Mutating a minibinder against Immunity protein 50

The target was Immunity protein 50 from Flavobacteriaceae: MKIRKGIDKILAGFGNVKASERSHVDSFTEEIINSVEGEKIAASENGQIWIEYQELGGFQFLNLTILSKFNIKTKKKCKMHFLGGASELILTSDDEEIESDYSNVSNRWITTMSFDISDDEIKFIDNKVAEEIHIEYKKKTISFQVIK

The starting binder was: SDAAFAKLDEQKAELQAEAEAKLAEYDRQLQELVDRYEGGEGVTREDFLRVLRLRARDEWHFTKKFQWFDLAFKKARRVAAQQ

Structure prediction before any mutation:
Amino acid sequence: MKIRKGIDKILAGFGNVKASERSHVDSFTEEIINSVEGEKIAASENGQIWIEYQELGGFQFLNLTILSKFNIKTKKKCKMHFLGGASELILTSDDEEIESDYSNVSNRWITTMSFDISDDEIKFIDNKVAEEIHIEYKKKTISFQVIK
Amino acid sequence: SDAAFAKLDEQKAELQAEAEAKLAEYDRQLQELVDRYEGGEGVTREDFLRVLRLRARDEWHFTKKFQWFDLAFKKARRVAAQQ
Repeated sequence: MKIRKGIDKILAGFGNVKASERSHVDSFTEEIINSVEGEKIAASENGQIWIEYQELGGFQFLNLTILSKFNIKTKKKCKMHFLGGASELILTSDDEEIESDYSNVSNRWITTMSFDISDDEIKFIDNKVAEEIHIEYKKKTISFQVIK
Repeated sequence: SDAAFAKLDEQKAELQAEAEAKLAEYDRQLQELVDRYEGGEGVTREDFLRVLRLRARDEWHFTKKFQWFDLAFKKARRVAAQQ
């Protein structure tokens, strides 16, 4: 962005560079949090989950967004467990490495990942068969309650 | 198949055009703020930061969407190799 250099110069001219830099960083992640796309399908004291289905190249994907208290970080994929119904579903992320972004305004982390998904699995999820969703990374698990 | 790759190329090109247009609109708004500031109008630091935050937010979303294409191309290559 060629205009950014000129804007950085103007912002420096307002003074208090530390306050300017901190305000920019803090508000950036909060803007992302306020703009999460998809359907909110689960929540708990740990945070909230949104999903969005997307077709790319004839393949179906579930895109997951997690807003939580936890810095989800792994190089060994994540699993998404749908539990507590008549049957269960486990999805393993396509993403090998997963990282999160932090907001020090709300002290929360935002994490994204994607999953291959079939039409039958979409129906399972959309019919709200499960009662709980657990996100597994490394040897840790974060639980959420499905919103009915 | 060649159809999957062609569709991915087309879908990605559409996203690229959308991202370019959206970021260019933010850049136009920032240029307008610069012009007003240099013209002596009472443009504030927060006026600039508001637009910059929205630009960064949308750029983050586009970055994630482009990463989805990387995964989709990887799957298309895997499927093609199984044929």

All structures and binding outcomes here were predicted by computation, and none was measured in an assay.

1. The first design put R53Y and K75M into the starting binder, the initial parent sequence. R53 had rested against target S27 and E31, while K75 had touched target F59 and formed a salt bridge with D116. With both mutations included, the binder was predicted to fall far short of its parent. Y53 lay against target H24 and S27, and M75 kept its neighbours, but neither it nor binder R78 formed a salt bridge with target D116. Leaving that acid unpaired probably contributed.

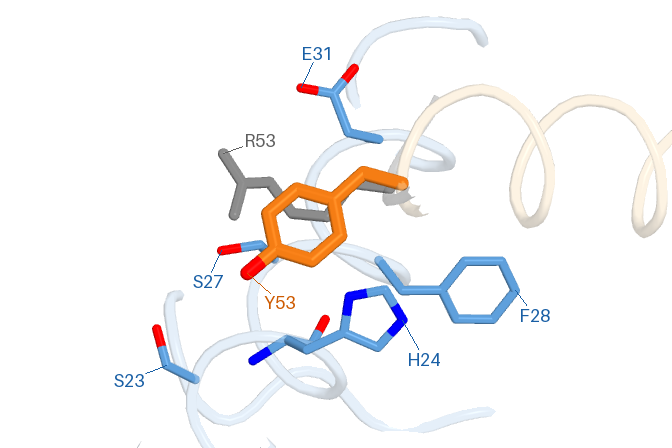
R53Y near target H24, S27 and E31, with the old side chain gray, the new one orange and target residues blue. Throughout, dashed lines are the polar contacts of just the one model drawn; the text counts only contacts that most of the models share.

2. L8K and R45E changed a leucine that touched target L56 and G57 and an arginine that lay along target L11, F14 and S20. The pair greatly weakened predicted binding. No reliable bound arrangement emerged, so contacts could not explain the loss, though burying a charge in place of leucine is generally costly.

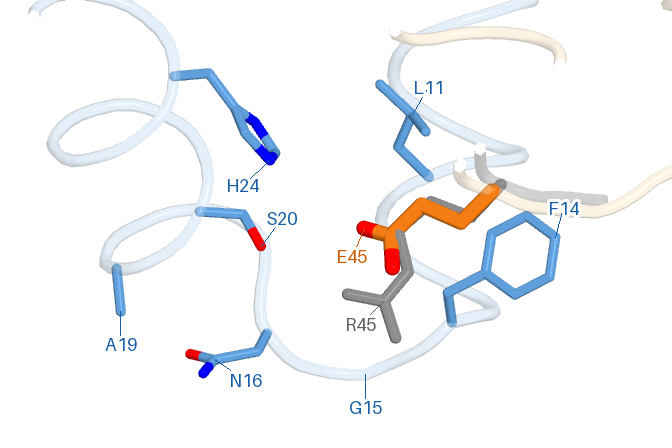
R45E with target L11, F14 and S20.

3. A3E altered a position with no lasting target contact, and H61K replaced a histidine hydrogen-bonded to target S35, including its backbone. The bottom line was improved predicted binding, and this design became the parent sequence. K61 kept those bonds, E3 still had no steady partner, and binder L54 now met target E31. Lysine may have suited the acidic surroundings, but neither mutation could be credited alone.

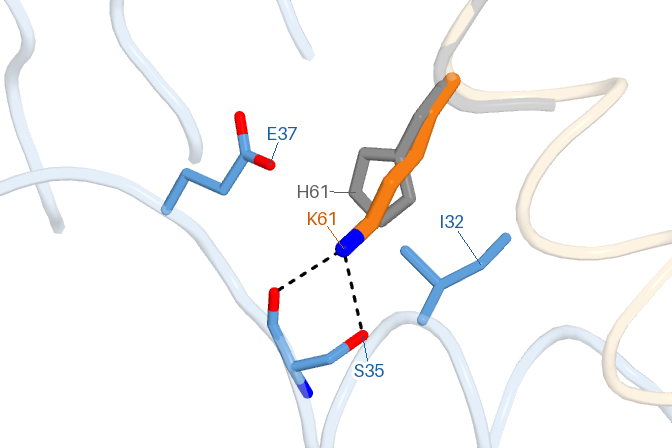
H61K with target I32, S35 and E37.

4. Next came Q11T and Y37Q. Q11 had hydrogen-bonded to target E55 and the backbone of E55 and G57 while touching L56; Y37 had covered target I10 and F14. With these mutations, the binder was expected to underperform the parent sequence badly. T11 made no steady contact, Q37 retained only target F14, and binder A4 and K7 lost their contacts. Threonine was probably too short to reach the target backbone.

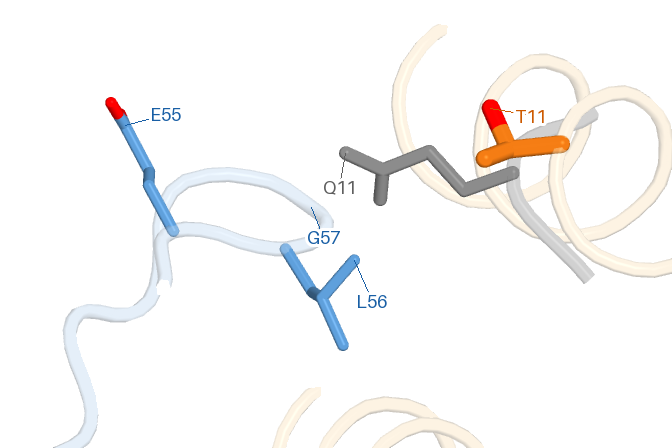
Q11T with target E55, L56 and G57.

5. Q11Y and K61N replaced the hydrogen-bonding partners of target E55 and G57 and of target S35, respectively. Together they sharply weakened modelled binding. Y11 touched target L56 without hydrogen bonds, N61 only grazed target S35, and binder K7 lost its salt bridge to target E55. An aromatic ring apparently could not stand in for the glutamine amide, and asparagine may have lacked reach.

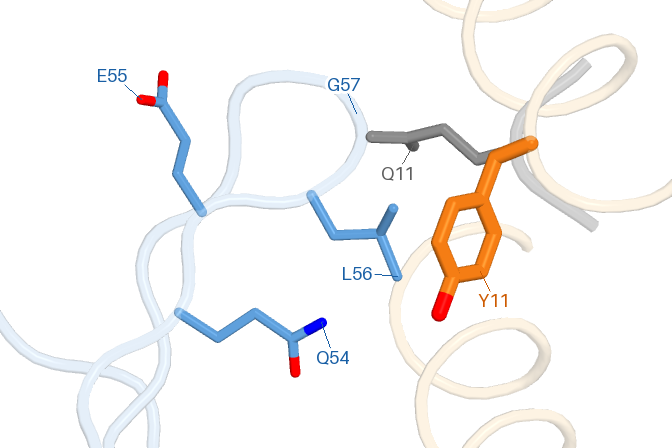
Q11Y with target Q54, E55, L56 and G57.

6. W60M was paired with R78H. W60 had nestled against target F28, I32 and T112 and hydrogen-bonded to D101, whereas R78 had only brushed target D116. The upshot was much poorer predicted binding. M60 kept just target F28 and I32, and H78 had no stable contact. Losing tryptophan seemed the likelier cause, since methionine offers neither its broad ring nor its hydrogen-bond donor.

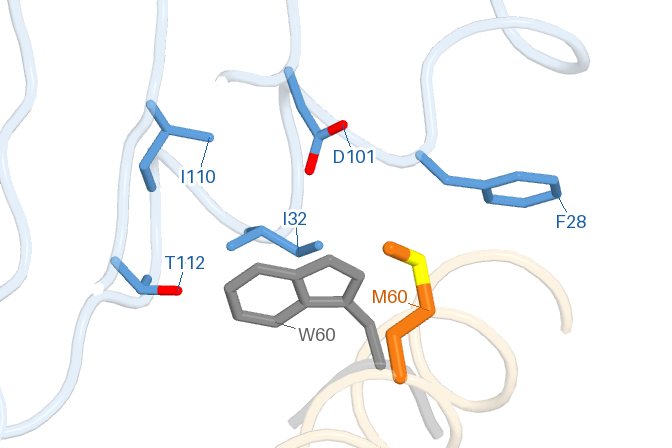
W60M with target F28, I32, D101, I110 and T112.

7. L49V shortened a side chain touching target L11, and A72M lengthened one set against target L56 and F61. Carrying both, the binder was predicted to trail the parent sequence by a wide margin. It could not be placed on the target with confidence. One plausible reason was that methionine overfilled a space suited to alanine.

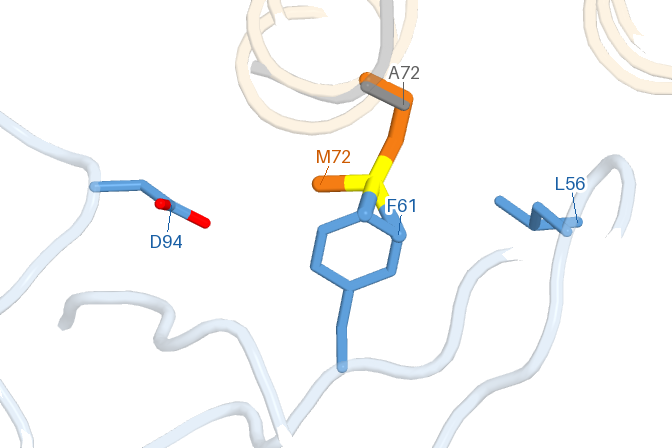
A72M with target L56, F61 and D94.

8. V34I and A76V enlarged two hydrophobic residues, the first touching target I3 and I10 and the second target F59. These mutations weakened computed binding. I34 added target I7 and V76 stayed on target F59, but binder A4 lost that same phenylalanine and binder F48 lost target L11. The extra bulk may have nudged the helices away from other partners.

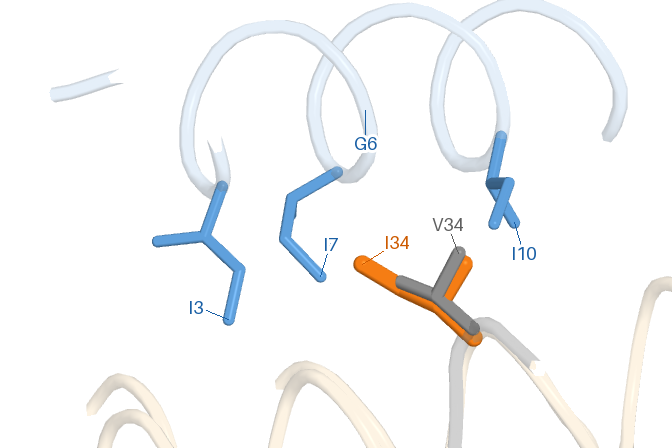
V34I with target I3, I7 and I10.

9. A56I replaced an alanine facing target F28, while K75M again replaced the lysine contacting target F59 and D116. The net result was far poorer predicted binding. The binder docked differently, with I56 against target L56 and F59, and M75 against target L11 and F28. Crowding at binder position 56, loss of the salt bridge, or both could have disfavored the original fit.

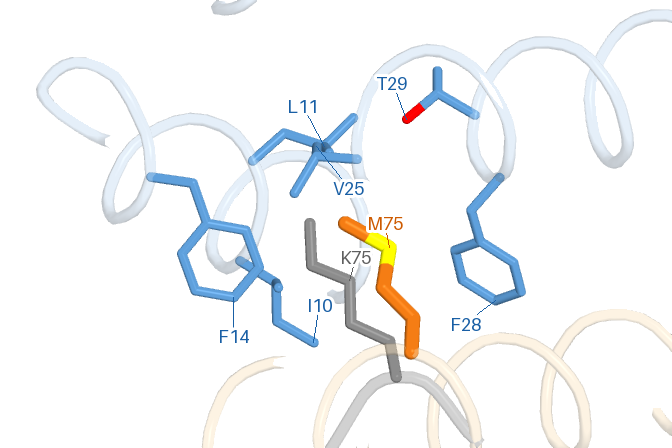
K75M with target L11, F14 and F28, the old binder laid onto the new pose.

10. R57E and K65P fell in the binder's second helix, where R57 had lain along target E31, I32 and S35, and K65 had formed a salt bridge with target E37. With this pair present, the binder was expected to bind far worse than the parent sequence. Its placement became uncertain. Glutamate may have repelled target E31, and proline probably disturbed the helix as well as removing a positive charge.

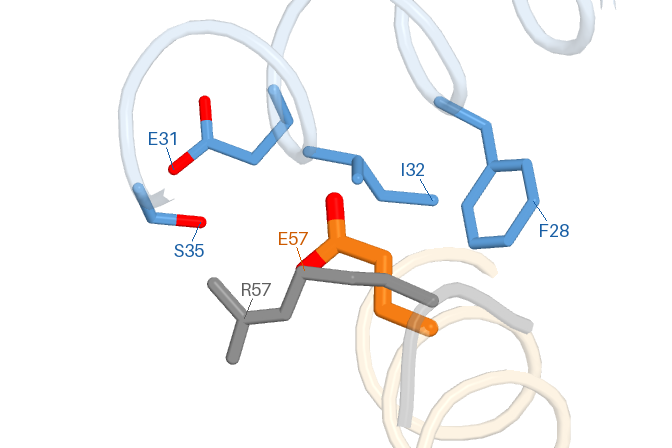
R57E with target F28, E31, I32 and S35.

11. Q11E made an acid of the amide bonded to target E55 and G57, and L71R replaced a leucine beside target D94. The combination weakened predicted binding. R71 gained a salt bridge to target D95, but E11 held only the backbone of target G57, and binder W68 lost its hydrogen bond to target S114. Glutamate's charge near target E55, and its lack of a side-chain donor, may have outweighed the new pairing.

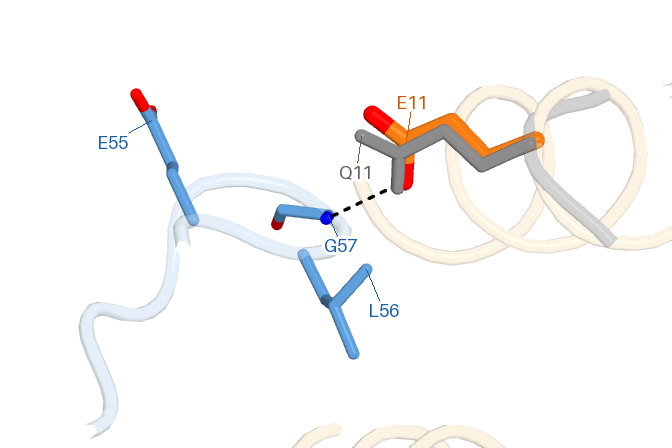
Q11E with target E55, L56 and G57.

12. L8G removed the side chain resting on target L56 and G57, and R53D replaced an arginine that, in this parent, formed a salt bridge with target E31. The bottom line was much poorer modelled binding. G8 scarcely reached target L56, D53 sat near target D26, and binder K7 lost its contacts. Reduced hydrophobic burial and repulsion between the acids were both plausible causes.

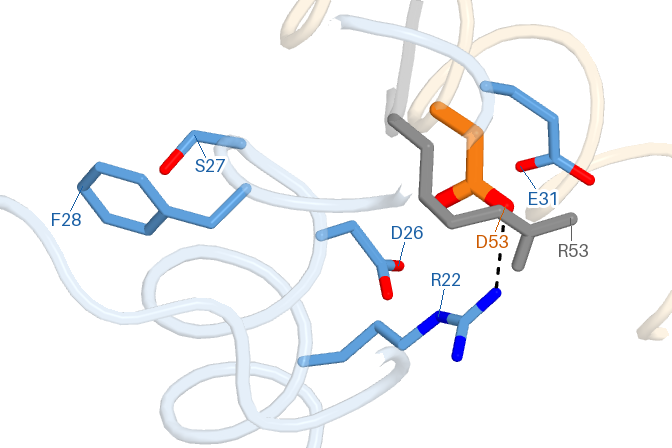
R53D with target D26, S27 and E31.

13. L71I and A72Q changed adjacent residues, the leucine touching target D94 and the alanine target L56 and F61. As long as both were included, the binder was predicted to lag far behind the parent sequence. No trustworthy complex emerged. As with A72M, a longer side chain at position 72 may not have fitted, although neither was tested alone.

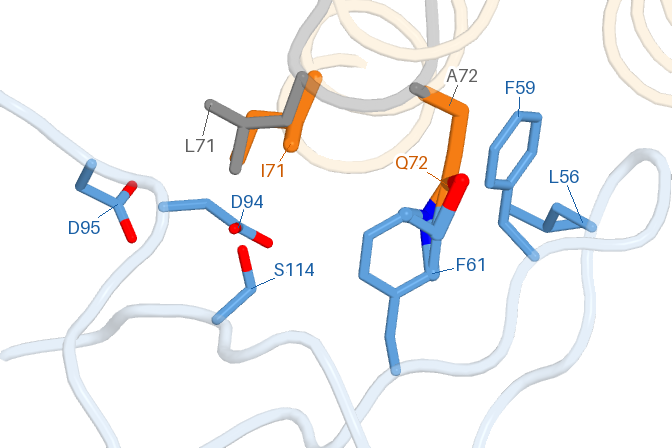
A72Q and L71I with target L56, F61, D94 and D95.

14. L8E and L54M replaced leucines that touched target L56 and G57 and target E31, respectively. They severely weakened computed binding. The binder took up another position, with E8 hydrogen-bonded to target S103 and the backbone of N104 and V105, and M54 lacking a steady partner. The original hydrophobic site probably accommodated a charge poorly.

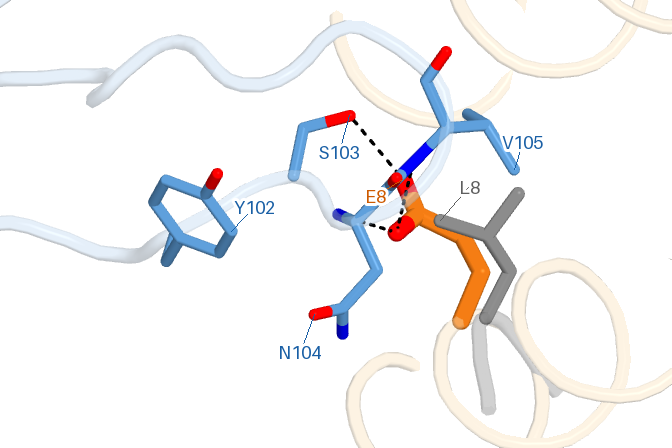
L8E with target S103, N104 and V105, the old binder laid onto the new pose.

15. Q31M changed a glutamine beside target I3, and L54F changed the leucine beside target E31. On balance, predicted binding was about the same, and the parent sequence was retained. Both new residues kept the old partners, and binder L30 also reached target I3. These positions seemed tolerant, with little to gain from added hydrophobic surface.

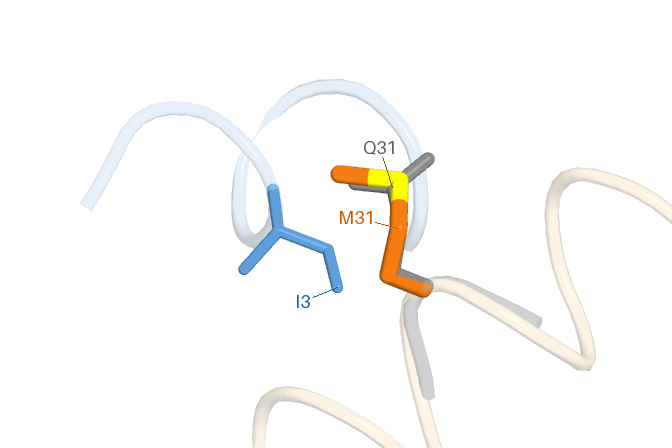
Q31M with target I3.

16. Q11I and K61D again changed the residues hydrogen-bonded to target E55 and G57 and to target S35. With these in place, the binder was expected to underperform the parent sequence greatly. There was no dependable structure to interpret. Isoleucine's inability to form side-chain hydrogen bonds may have mattered, as may placing aspartate near target E37.

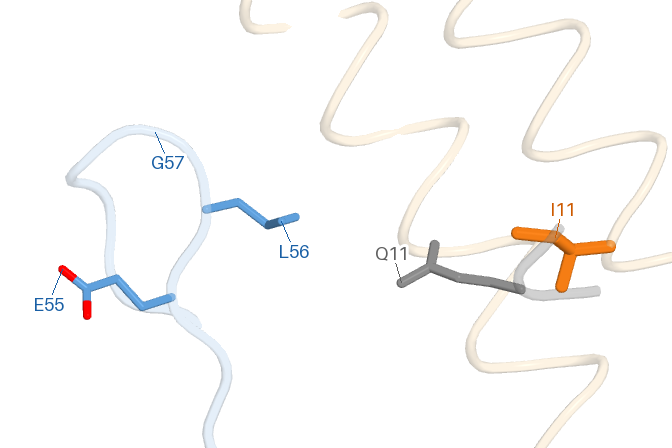
Q11I with target E55, L56 and G57.

17. W68R and F69I replaced neighbouring aromatics. W68 had touched target Q54 and N63 and hydrogen-bonded to S114, while F69 had leaned on target L56. The pair strengthened predicted binding, and this design became the parent sequence. R68 kept only target N63, I69 stayed on target L56, and binder Q11 lost its bond to the target E55 side chain while keeping those to the backbone. The contacts did not explain the gain, though arginine may have suited this polar, acidic region.

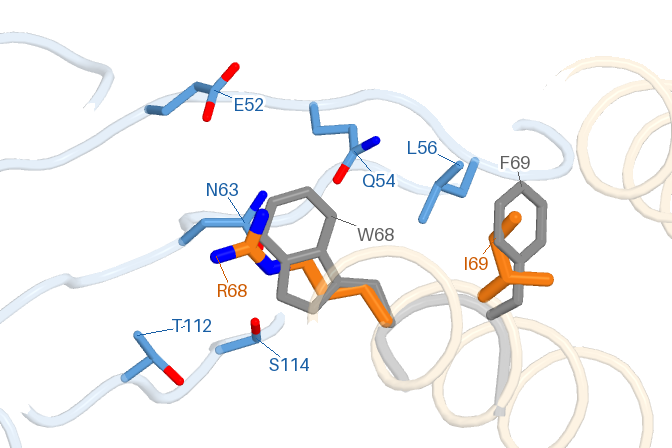
W68R and F69I with target E52, Q54, L56, N63 and S114.

18. L8F and A72K enlarged two residues flanking target L56, of which L8 also touched target G57 and A72 target F61. The verdict was far poorer predicted binding. The binder had no well-defined placement. Crowding around target L56 was a reasonable inference, consistent with the other mutations at binder position 72.

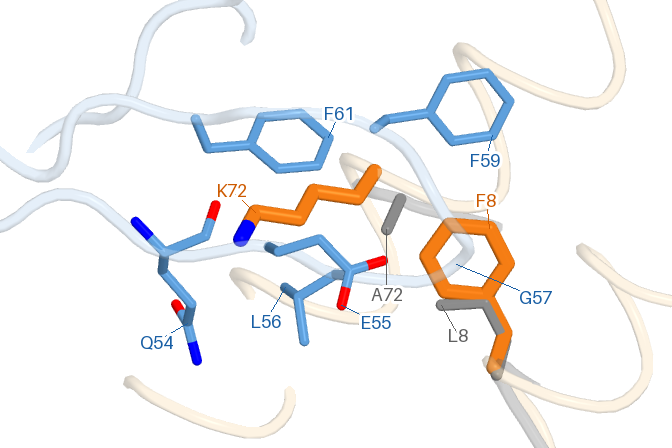
A72K and L8F with target L56, G57 and F61, the variant laid onto the earlier design's pose.

19. R45H came with K64Q. In this parent, R45 had touched target F14 and hydrogen-bonded to S20, and K64 had only skimmed target T112. With both mutations, the binder was predicted to track the parent sequence closely, and neither was kept. H45 lay against target L11 and F14, and Q64 hydrogen-bonded to target T112, but the bond to target S20 disappeared and binder Y37 left target F14. Gains and losses may have cancelled.

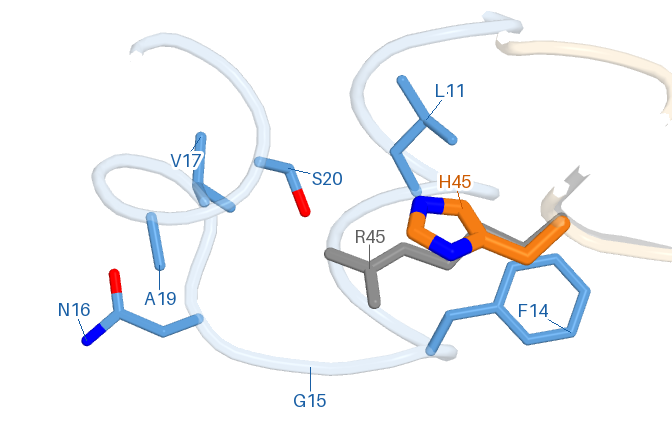
R45H with target L11, F14 and S20.

The best binder was design 17, which carried A3E, H61K, W68R and F69I and was predicted to bind far better than the start: SDEAFAKLDEQKAELQAEAEAKLAEYDRQLQELVDRYEGGEGVTREDFLRVLRLRARDEWKFTKKFQRIDLAFKKARRVAAQQ

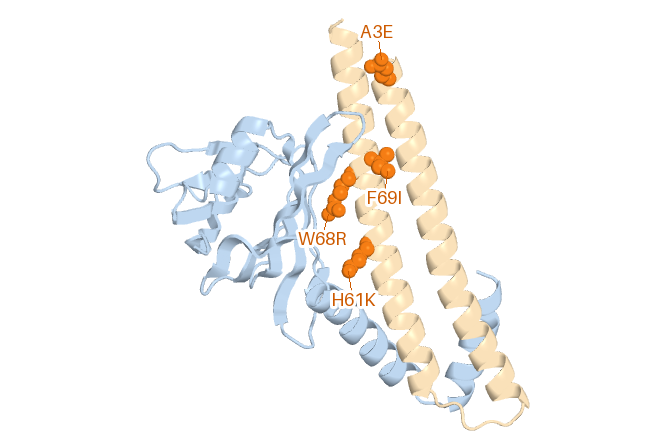
The whole final complex, with the target pale blue, the binder pale orange and side chains that differ from the start as orange spheres.

The predictions favored a close fit around target L56, F59 and F61. On the binder, that meant leucine at 8, glutamine at 11 to hydrogen-bond with the target backbone, and small alanines at 72 and 76. They also favored tryptophan at 60, spanning target F28, I32 and D101, with alanine nearby at 56. Binder V34, Y37, F48 and L49 supplied hydrophobic cover for target I7, I10, L11 and F14.

Along the second helix, the favored binder had long, positive side chains: R53 and R57 near target E31, K61 at target S35, R68 at target N63 and K75 paired with target D116. Aromatics were dispensable at binder positions 68 and 69, and positions 31, 45, 54 and 64 tolerated some change. The predictions argued against acids at binder positions 53, 57 and 61, proline within the helix, added bulk at the interface alanines, and replacement of L8, Q11, W60 or K75. Because mutations always came in pairs, these preferences remained inferences, best supported at positions 8, 11 and 72, where several different replacements pointed the same way.